# Recognising a cysteine loop on a thioredoxin domain

A cysteine in a surface loop is the landmark of this site, with several binder side chains gathered around it and an acidic helix nearby. The target is a thioredoxin domain-containing protein from Dictyosteliales, and its partner is a 78-residue minibinder. All structures and outcomes here are computed from models of the interface, not measured.

Target sequence: MGLVKKIIVTSPTEFSSAIKEATSLSKVVFVSFISSLDKATCSLWCRDCQISEPVVNEAVEKSNKDIYLVECQIEREGYKGNPDHPYRTDPNIKLTAIPTLFVWTKEQNRLVEEDCADLEKVNKLIDGAF

Starting binder: GLSDEEVDRFVEEILREFREKLERFRSVSSADVIAFLRERGLGARDAFRVIRRFNEKNGGRYRLRQSPELEELRREAQ

Predicted starting complex, target first:
Amino acid sequence: MGLVKKIIVTSPTEFSSAIKEATSLSKVVFVSFISSLDKATCSLWCRDCQISEPVVNEAVEKSNKDIYLVECQIEREGYKGNPDHPYRTDPNIKLTAIPTLFVWTKEQNRLVEEDCADLEKVNKLIDGAF
Amino acid sequence: GLSDEEVDRFVEEILREFREKLERFRSVSSADVIAFLRERGLGARDAFRVIRRFNEKNGGRYRLRQSPELEELRREAQ
């Protein structure tokens, strides 16, 4: 089955509507926070995100579960060095690092940074959500 | 090198070749796209130009996923 739907969020103001849409379609929703793309280099601006992104995508595409994913892309400008960034202050998110991956409403058991590049940990998070 | 028109044609070819993955996953591996372009005879500089143009035109809608092959291509294209 694999990835059924990915909703891309390019601005924090879109998060609430994206999560509402995803949860209307499934009781299990994954939320991912990654850096946006640098247009000149074609690379995600955060190196940890460059490493984790293909691992997470492989895991969701090859899973035997029906995966609904909300992928939040974060622009470097406005995020780096800004403790007031909406994802950092939102009490339901409390973002501390990117990449970050968790099951919506079960955000305490999140994967952060290099853990998001560990396929075994990503698969365990996915499987544990069902 | 490729003309701007040829670059745009290859972007359309990527959209066509990988349509199912792009529509379903909003993404496809950059490694697969690079292999596709290399099979069509593009050198590193031209292939990287096509990828950058793809991201310019489609990056708000589709992602070419990160890969070691993309890092290698970028270095080779310099």

The cysteine is target C42. Binder F48, I51, R52 and L70 lie against it, while binder Q66 hydrogen-bonds to the backbone of target C42 and L44. Binder R63 and R65 form salt bridges with target E53 and E61, respectively. Each design is made from, and compared with, the best one so far, called the template.

## The acidic helix and the target's N-terminus

If you make F25R, N55D, R63P and R65P in this binder, predicted binding goes down sharply. No reliable pose emerges. The prolines remove the charges that pair with target E53 and E61 and, lacking backbone NH groups, may distort their strand. The other changes put charge where the template meets target L3 and L37.

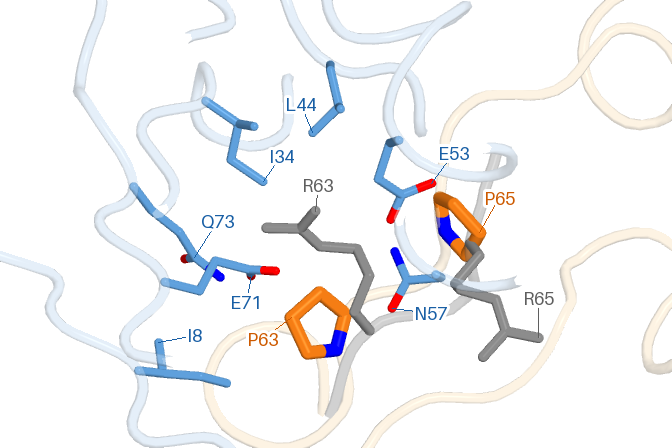
R63P and R65P, laid onto the template's pose near target E53, N57 and Q73, with old side chains gray, new ones orange and target residues blue. The close-ups each come from a single predicted structure, whose polar contacts are dashed; a bond that most other predictions lack is treated as absent in the text.

Next is the binder carrying F25I, R65K, Q66L and E71H, which is predicted to underperform the template by far. Its placement is uncertain. Lysine keeps the positive charge at binder position 65, but leucine lacks the amide with which binder Q66 holds the target loop's backbone, one plausible cost among these changes.

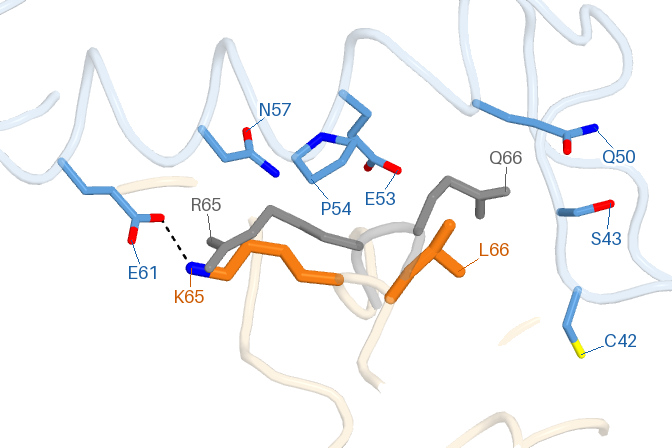
Q66L and R65K, with target C42, S43, Q50, E53 and E61.

With R24S, F25Y, R65Y and Q66V, affinity is estimated to be far lower than the template's. The model cannot place this design with confidence. Tyrosine cannot reproduce the salt bridge to target E61, and valine offers a short, nonpolar side chain where glutamine lies along target S43, L44 and Q50.

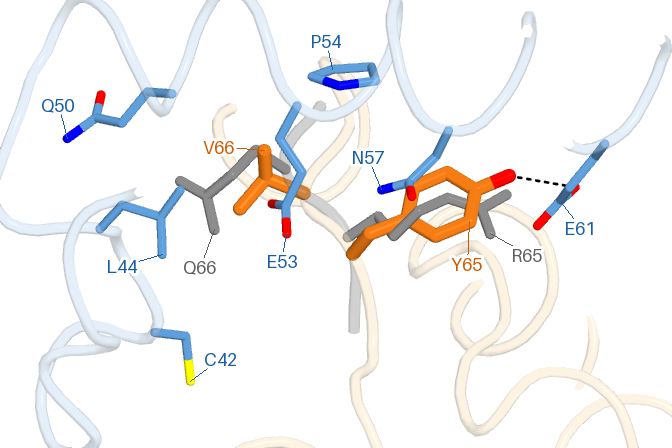
Q66V and R65Y, with target L44, Q50, E53, N57 and E61.

The design with R24G, F25M and N55L is set against the template, and its computed binding is greatly inferior. Although binder R63, R65 and Q66 remain, it has no dependable pose. Binder R24 only grazes the target's first residues, but glycine there may weaken the helix that presents F25. Methionine also gives up the ring resting on target L3 and E61.

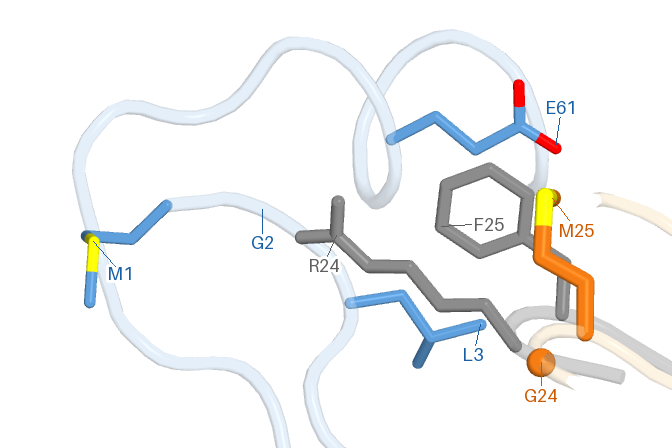
F25M and R24G, laid onto the template's pose beside target M1, G2, L3 and E61.

## The cysteine loop and its flanks

Make F48L, N55Y and R74S, and predicted binding falls steeply. The new contacts cannot be assigned reliably. In the template, binder F48 covers target T41 and C42, and binder R74 also rests on that threonine. Smaller side chains may leave the loop poorly covered, while tyrosine adds bulk beside target L37.

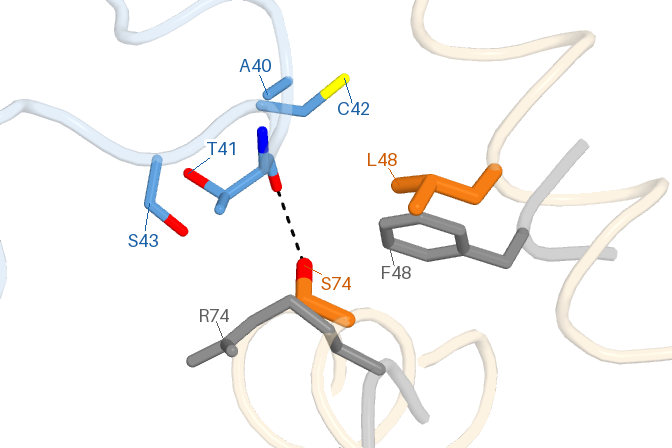
F48L and R74S, with target A40, T41, C42 and S43.

The binder carrying R24Y, F25W, F48L and E71D is expected to fall far short of the template. No convincing complex forms in the model. The ring over target T41 and C42 is again missing, and bulkier aromatics now face the target's N-terminus. Either could contribute.

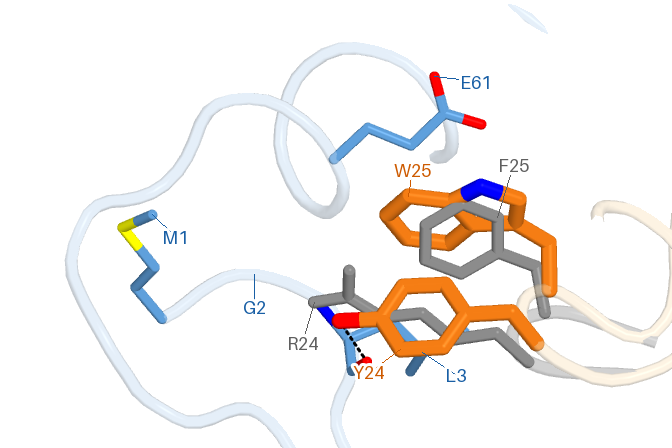
F25W and R24Y, with target M1, G2, L3 and E61.

For I51L, R65Q and R74H, affinity is estimated to be higher than the template's. Binder Q65 replaces the salt bridge to target E61 with a hydrogen bond and still lies against target N57. Binder H74 keeps the contact with target T41, while binder L51 only brushes target C42. These contacts do not explain the gain. All three changes enter the template.

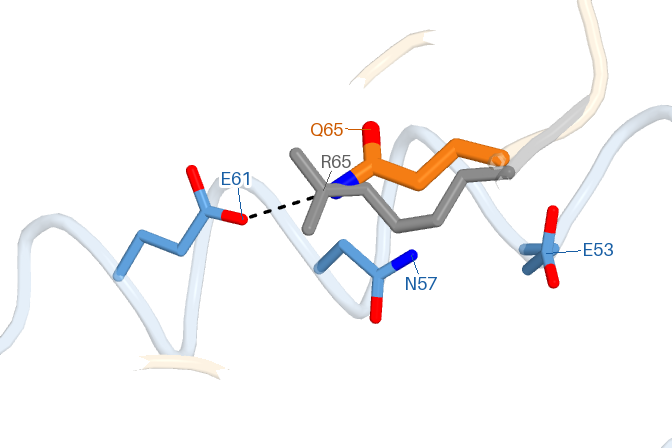
R65Q, with target E53, N57 and E61.

## The rim and the target's strands

The design with G59K and E71Q is compared with this template, and its predicted binding is superior. Where glycine has no steady contact, binder K59 reaches target T10 and forms a salt bridge with target E75. Binder Q71 gives up a salt bridge to target R47 and only skims target Q50.

Elsewhere, binder F25 gains a backbone hydrogen bond to target K6, binder F48 reaches target A40, and binder R52 bonds to the backbone of target K39, although binder R63 loses its bond to target Q73. The new ion pair and the adjusted fit may both help. Both changes are carried forward.

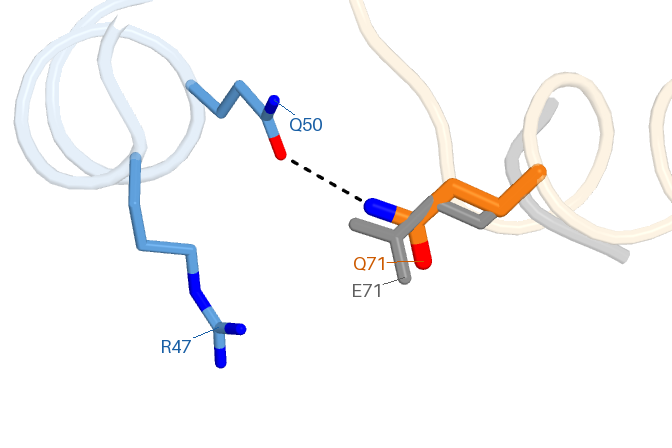
E71Q in the binder, with target R47 and Q50.

If you introduce R26G, R63P and H74Y, modelled binding drops a long way. The pose becomes uncertain. In the template, binder R63 lies on target L37 and pairs with target E53 and E71, which proline cannot match. Glycine also removes the side chain that rests on target K6.

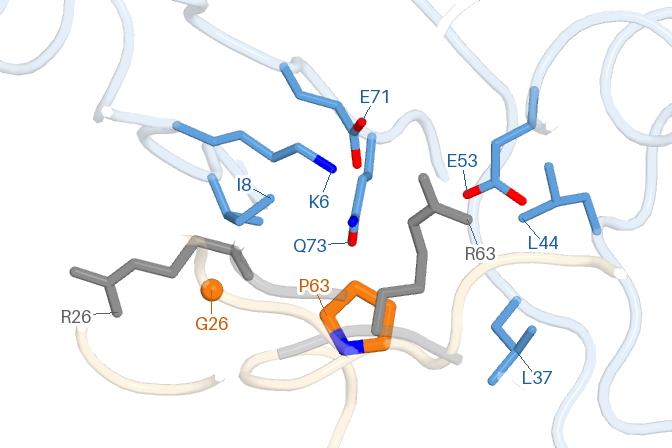
R63P and R26G, with target K6, L37, E53 and E71.

Consider the binder carrying F25L, Q66I, L70R and Q71N, which is predicted to underperform the template badly. It finds no trustworthy placement. The isoleucine side chain cannot hydrogen-bond to the backbone of target L44, and arginine brings charge to a spot where leucine makes nonpolar contact with target C42. Both are plausible liabilities.

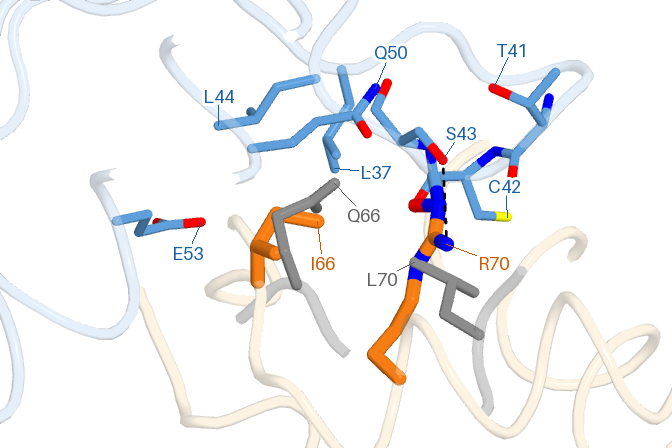
Q66I and L70R, with target C42, S43, L44 and Q50.

With F25Y, N55G, K59R and L70V, estimated affinity is much lower than the template's. Binder Y25 touches target L3 but lacks the phenylalanine's contacts with target V4, K6 and E61, and binder G55 lets go of target L37. Binder R59 keeps the bridge to target E75 but leaves target T10, while binder V70 still meets target C42. Several small losses may add up.

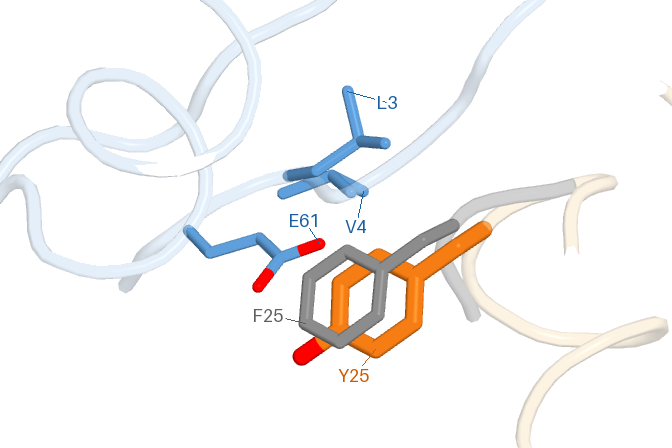
F25Y, with target L3, V4 and E61.

## The loop backbone and the target's glutamates

The design with D4E, E5A, R52Q and Q65R is set against the template, and its computed binding is superior. Binder Q52 keeps the arginine's hydrogen bond to the backbone of target K39 and its contact with target C42, so neither requires a charge. Binder R65 restores the salt bridge to target E61, and binder positions 4 and 5 make no lasting contact.

Since the opposite change at binder position 65 also belongs to an improved design, that bridge cannot simply take the credit. All four changes pass into the template.

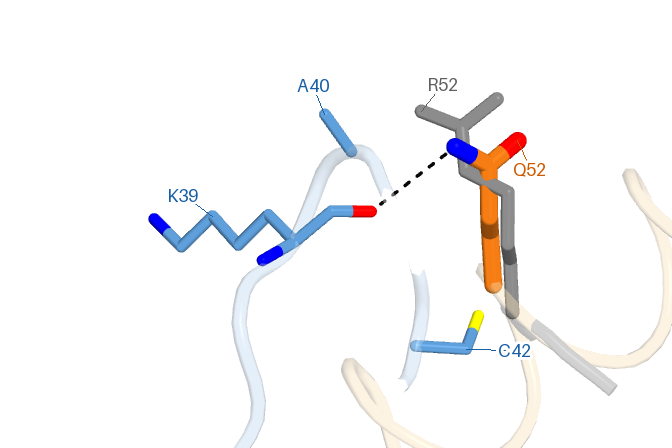
R52Q, with target K39, A40 and C42.

Make Q52S, R63W and Q66E, and predicted binding goes down heavily. The model settles on no firm pose. Tryptophan cannot form the salt bridges to target E53 and E71, and glutamate at binder position 66 may be repelled by target E53. Serine may be too short to reach the backbone of target K39.

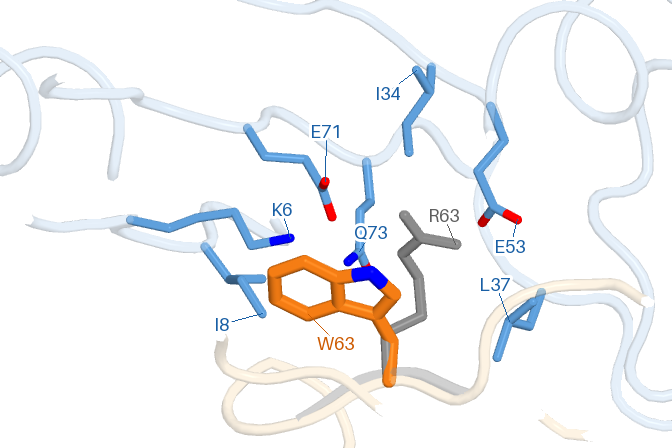
R63W, laid onto the template's pose among target K6, L37, E53 and E71.

Next comes the binder carrying R26H and F48Y, which is modelled to underperform the template by a wide margin. Binder H26 still touches target K6. Binder Y48 adds a hydrogen bond to the backbone of target C42 but no longer covers target A40 and T41. Binder Q52 shifts its bond from target K39 to A40, and binder R63 leaves target L37. Broad coverage of the loop may matter more than added hydrogen bonds, though the two changes cannot be separated.

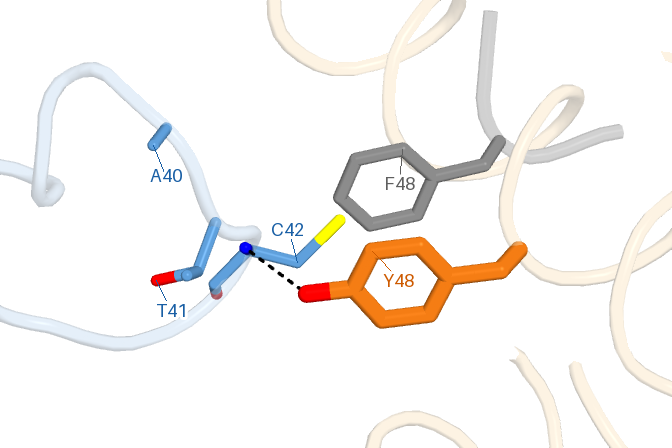
F48Y, with target A40, T41 and C42.

For F25H, R61L, R63A and R65H, affinity is estimated to be far below the template's. Binder H25 hydrogen-bonds to target E61, binder H65 bonds to target E53 and N57, and binder K21 picks up a salt bridge to target E61. Binder L61 and A63, however, only graze target I8. The new polar contacts apparently do not repay the lost arginine salt bridges.

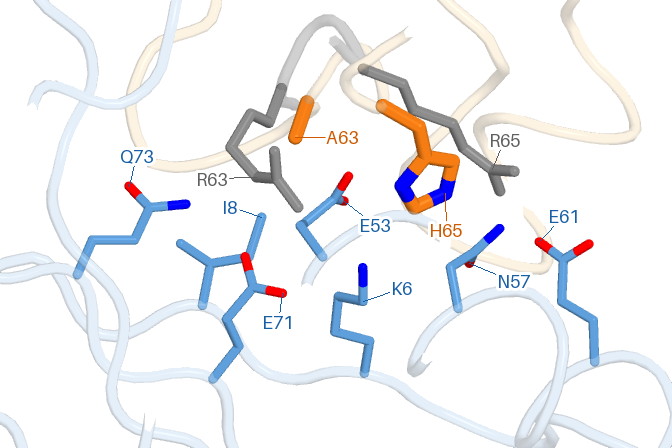
R65H and R63A, with target I8, E53, N57, E61 and E71.

The design with F25V, L51F, Y62F and R65Q is weighed against the template, and its predicted binding is far inferior. Binder V25 meets target L3 instead of K6 and E61, while binder F51 and F62 remain marginal. Binder Q65 bonds to target N57 and loses the bridge to target E61. Because an earlier template tolerates that glutamine, the lost ring at binder position 25 is a likelier cause, though unproven.

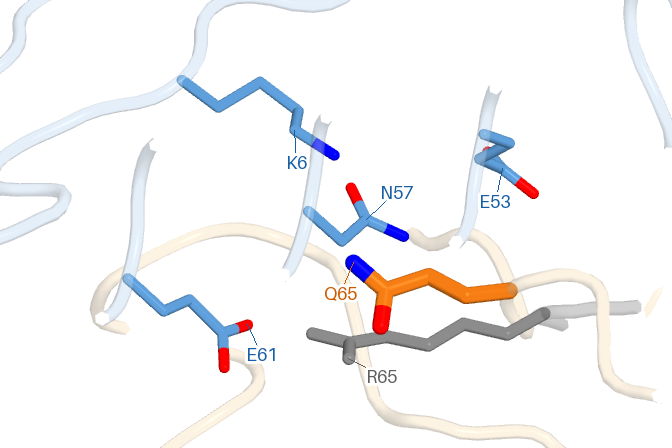
R65Q, with target K6, E53, N57 and E61.

If you make R63W, Q66R and L70S, expected binding declines sharply. No pose is well supported. The design removes the charge paired with target E53 and E71, lengthens the side chain fitted along target S43 and L44, and leaves a small polar group facing target C42. Any of these could disturb the fit.

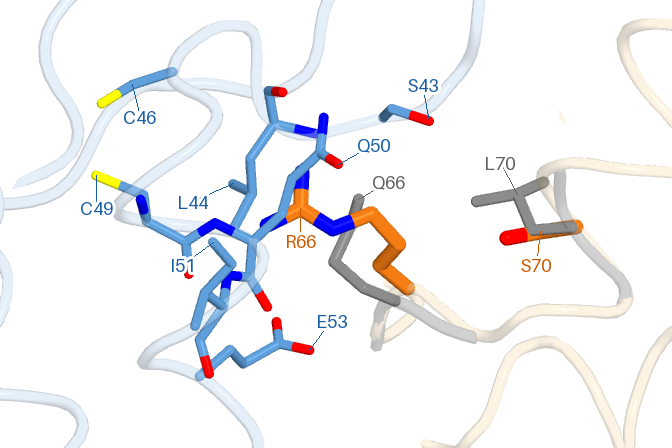
Q66R and L70S, laid onto the template's pose near target S43, L44, Q50 and E53.

The binder carrying N55Y and R63G is predicted to underperform the template greatly. Binder Y55 stays against target L37 and adds a hydrogen bond to its backbone, but binder G63 loses the salt bridges to target E53 and E71. Binder F25 also loses its bond to target K6. Again, an added hydrogen bond seems not to compensate for the missing arginine.

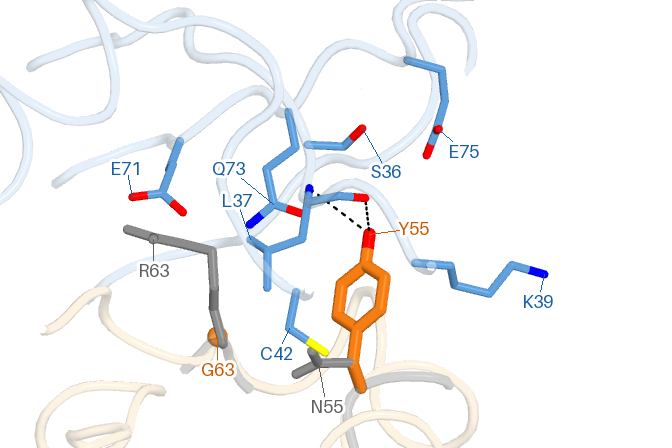
R63G and N55Y, with target L37, K39, E71 and Q73.

## The whole interface

The best design carries D4E, E5A, I51L, R52Q, G59K, E71Q and R74H, with binder position 65 back at arginine. Its predicted binding is far better than the starting binder's, and its interface is modelled with confidence.

Final binder: GLSEAEVDRFVEEILREFREKLERFRSVSSADVIAFLRERGLGARDAFRVLQRFNEKNKGRYRLRQSPELQELHREAQ

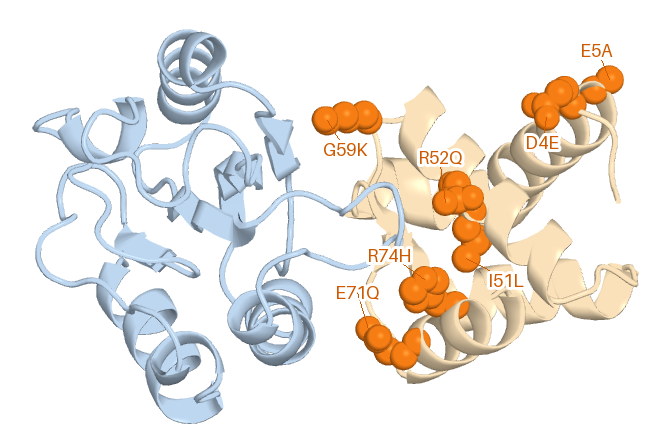
The final complex, with the target pale blue, the binder pale orange and side chains that differ from the start as orange spheres.

At the cysteine loop, the predictions favor nonpolar cover combined with amides that bond to the backbone. Binder F48 spans target A40 to C42, with binder L70 on the cysteine and binder H74 on target T41. Binder Q52 and Q66 hold the backbone of target K39 and L44, and binder N55 rests on target L37.

Across the acidic surface, they favor long, positive side chains: binder R63 for target E53 and E71, binder K59 for target E75, and binder R65 for target E61, where glutamine can also serve. At the edge, they favor binder F25 against target E61, with binder R26 along target K6.

Because the changes come in groups, these preferences remain inferences. Still, every design that replaces binder F25, F48, N55, R63, Q66 or L70 is predicted to bind far worse, including those that swap phenylalanine for tyrosine. The predictions argue against proline in the contacting strand, nonpolar or charged replacements for binder Q66, and new hydrogen bonds won at the expense of existing packing or the salt bridges of binder R63.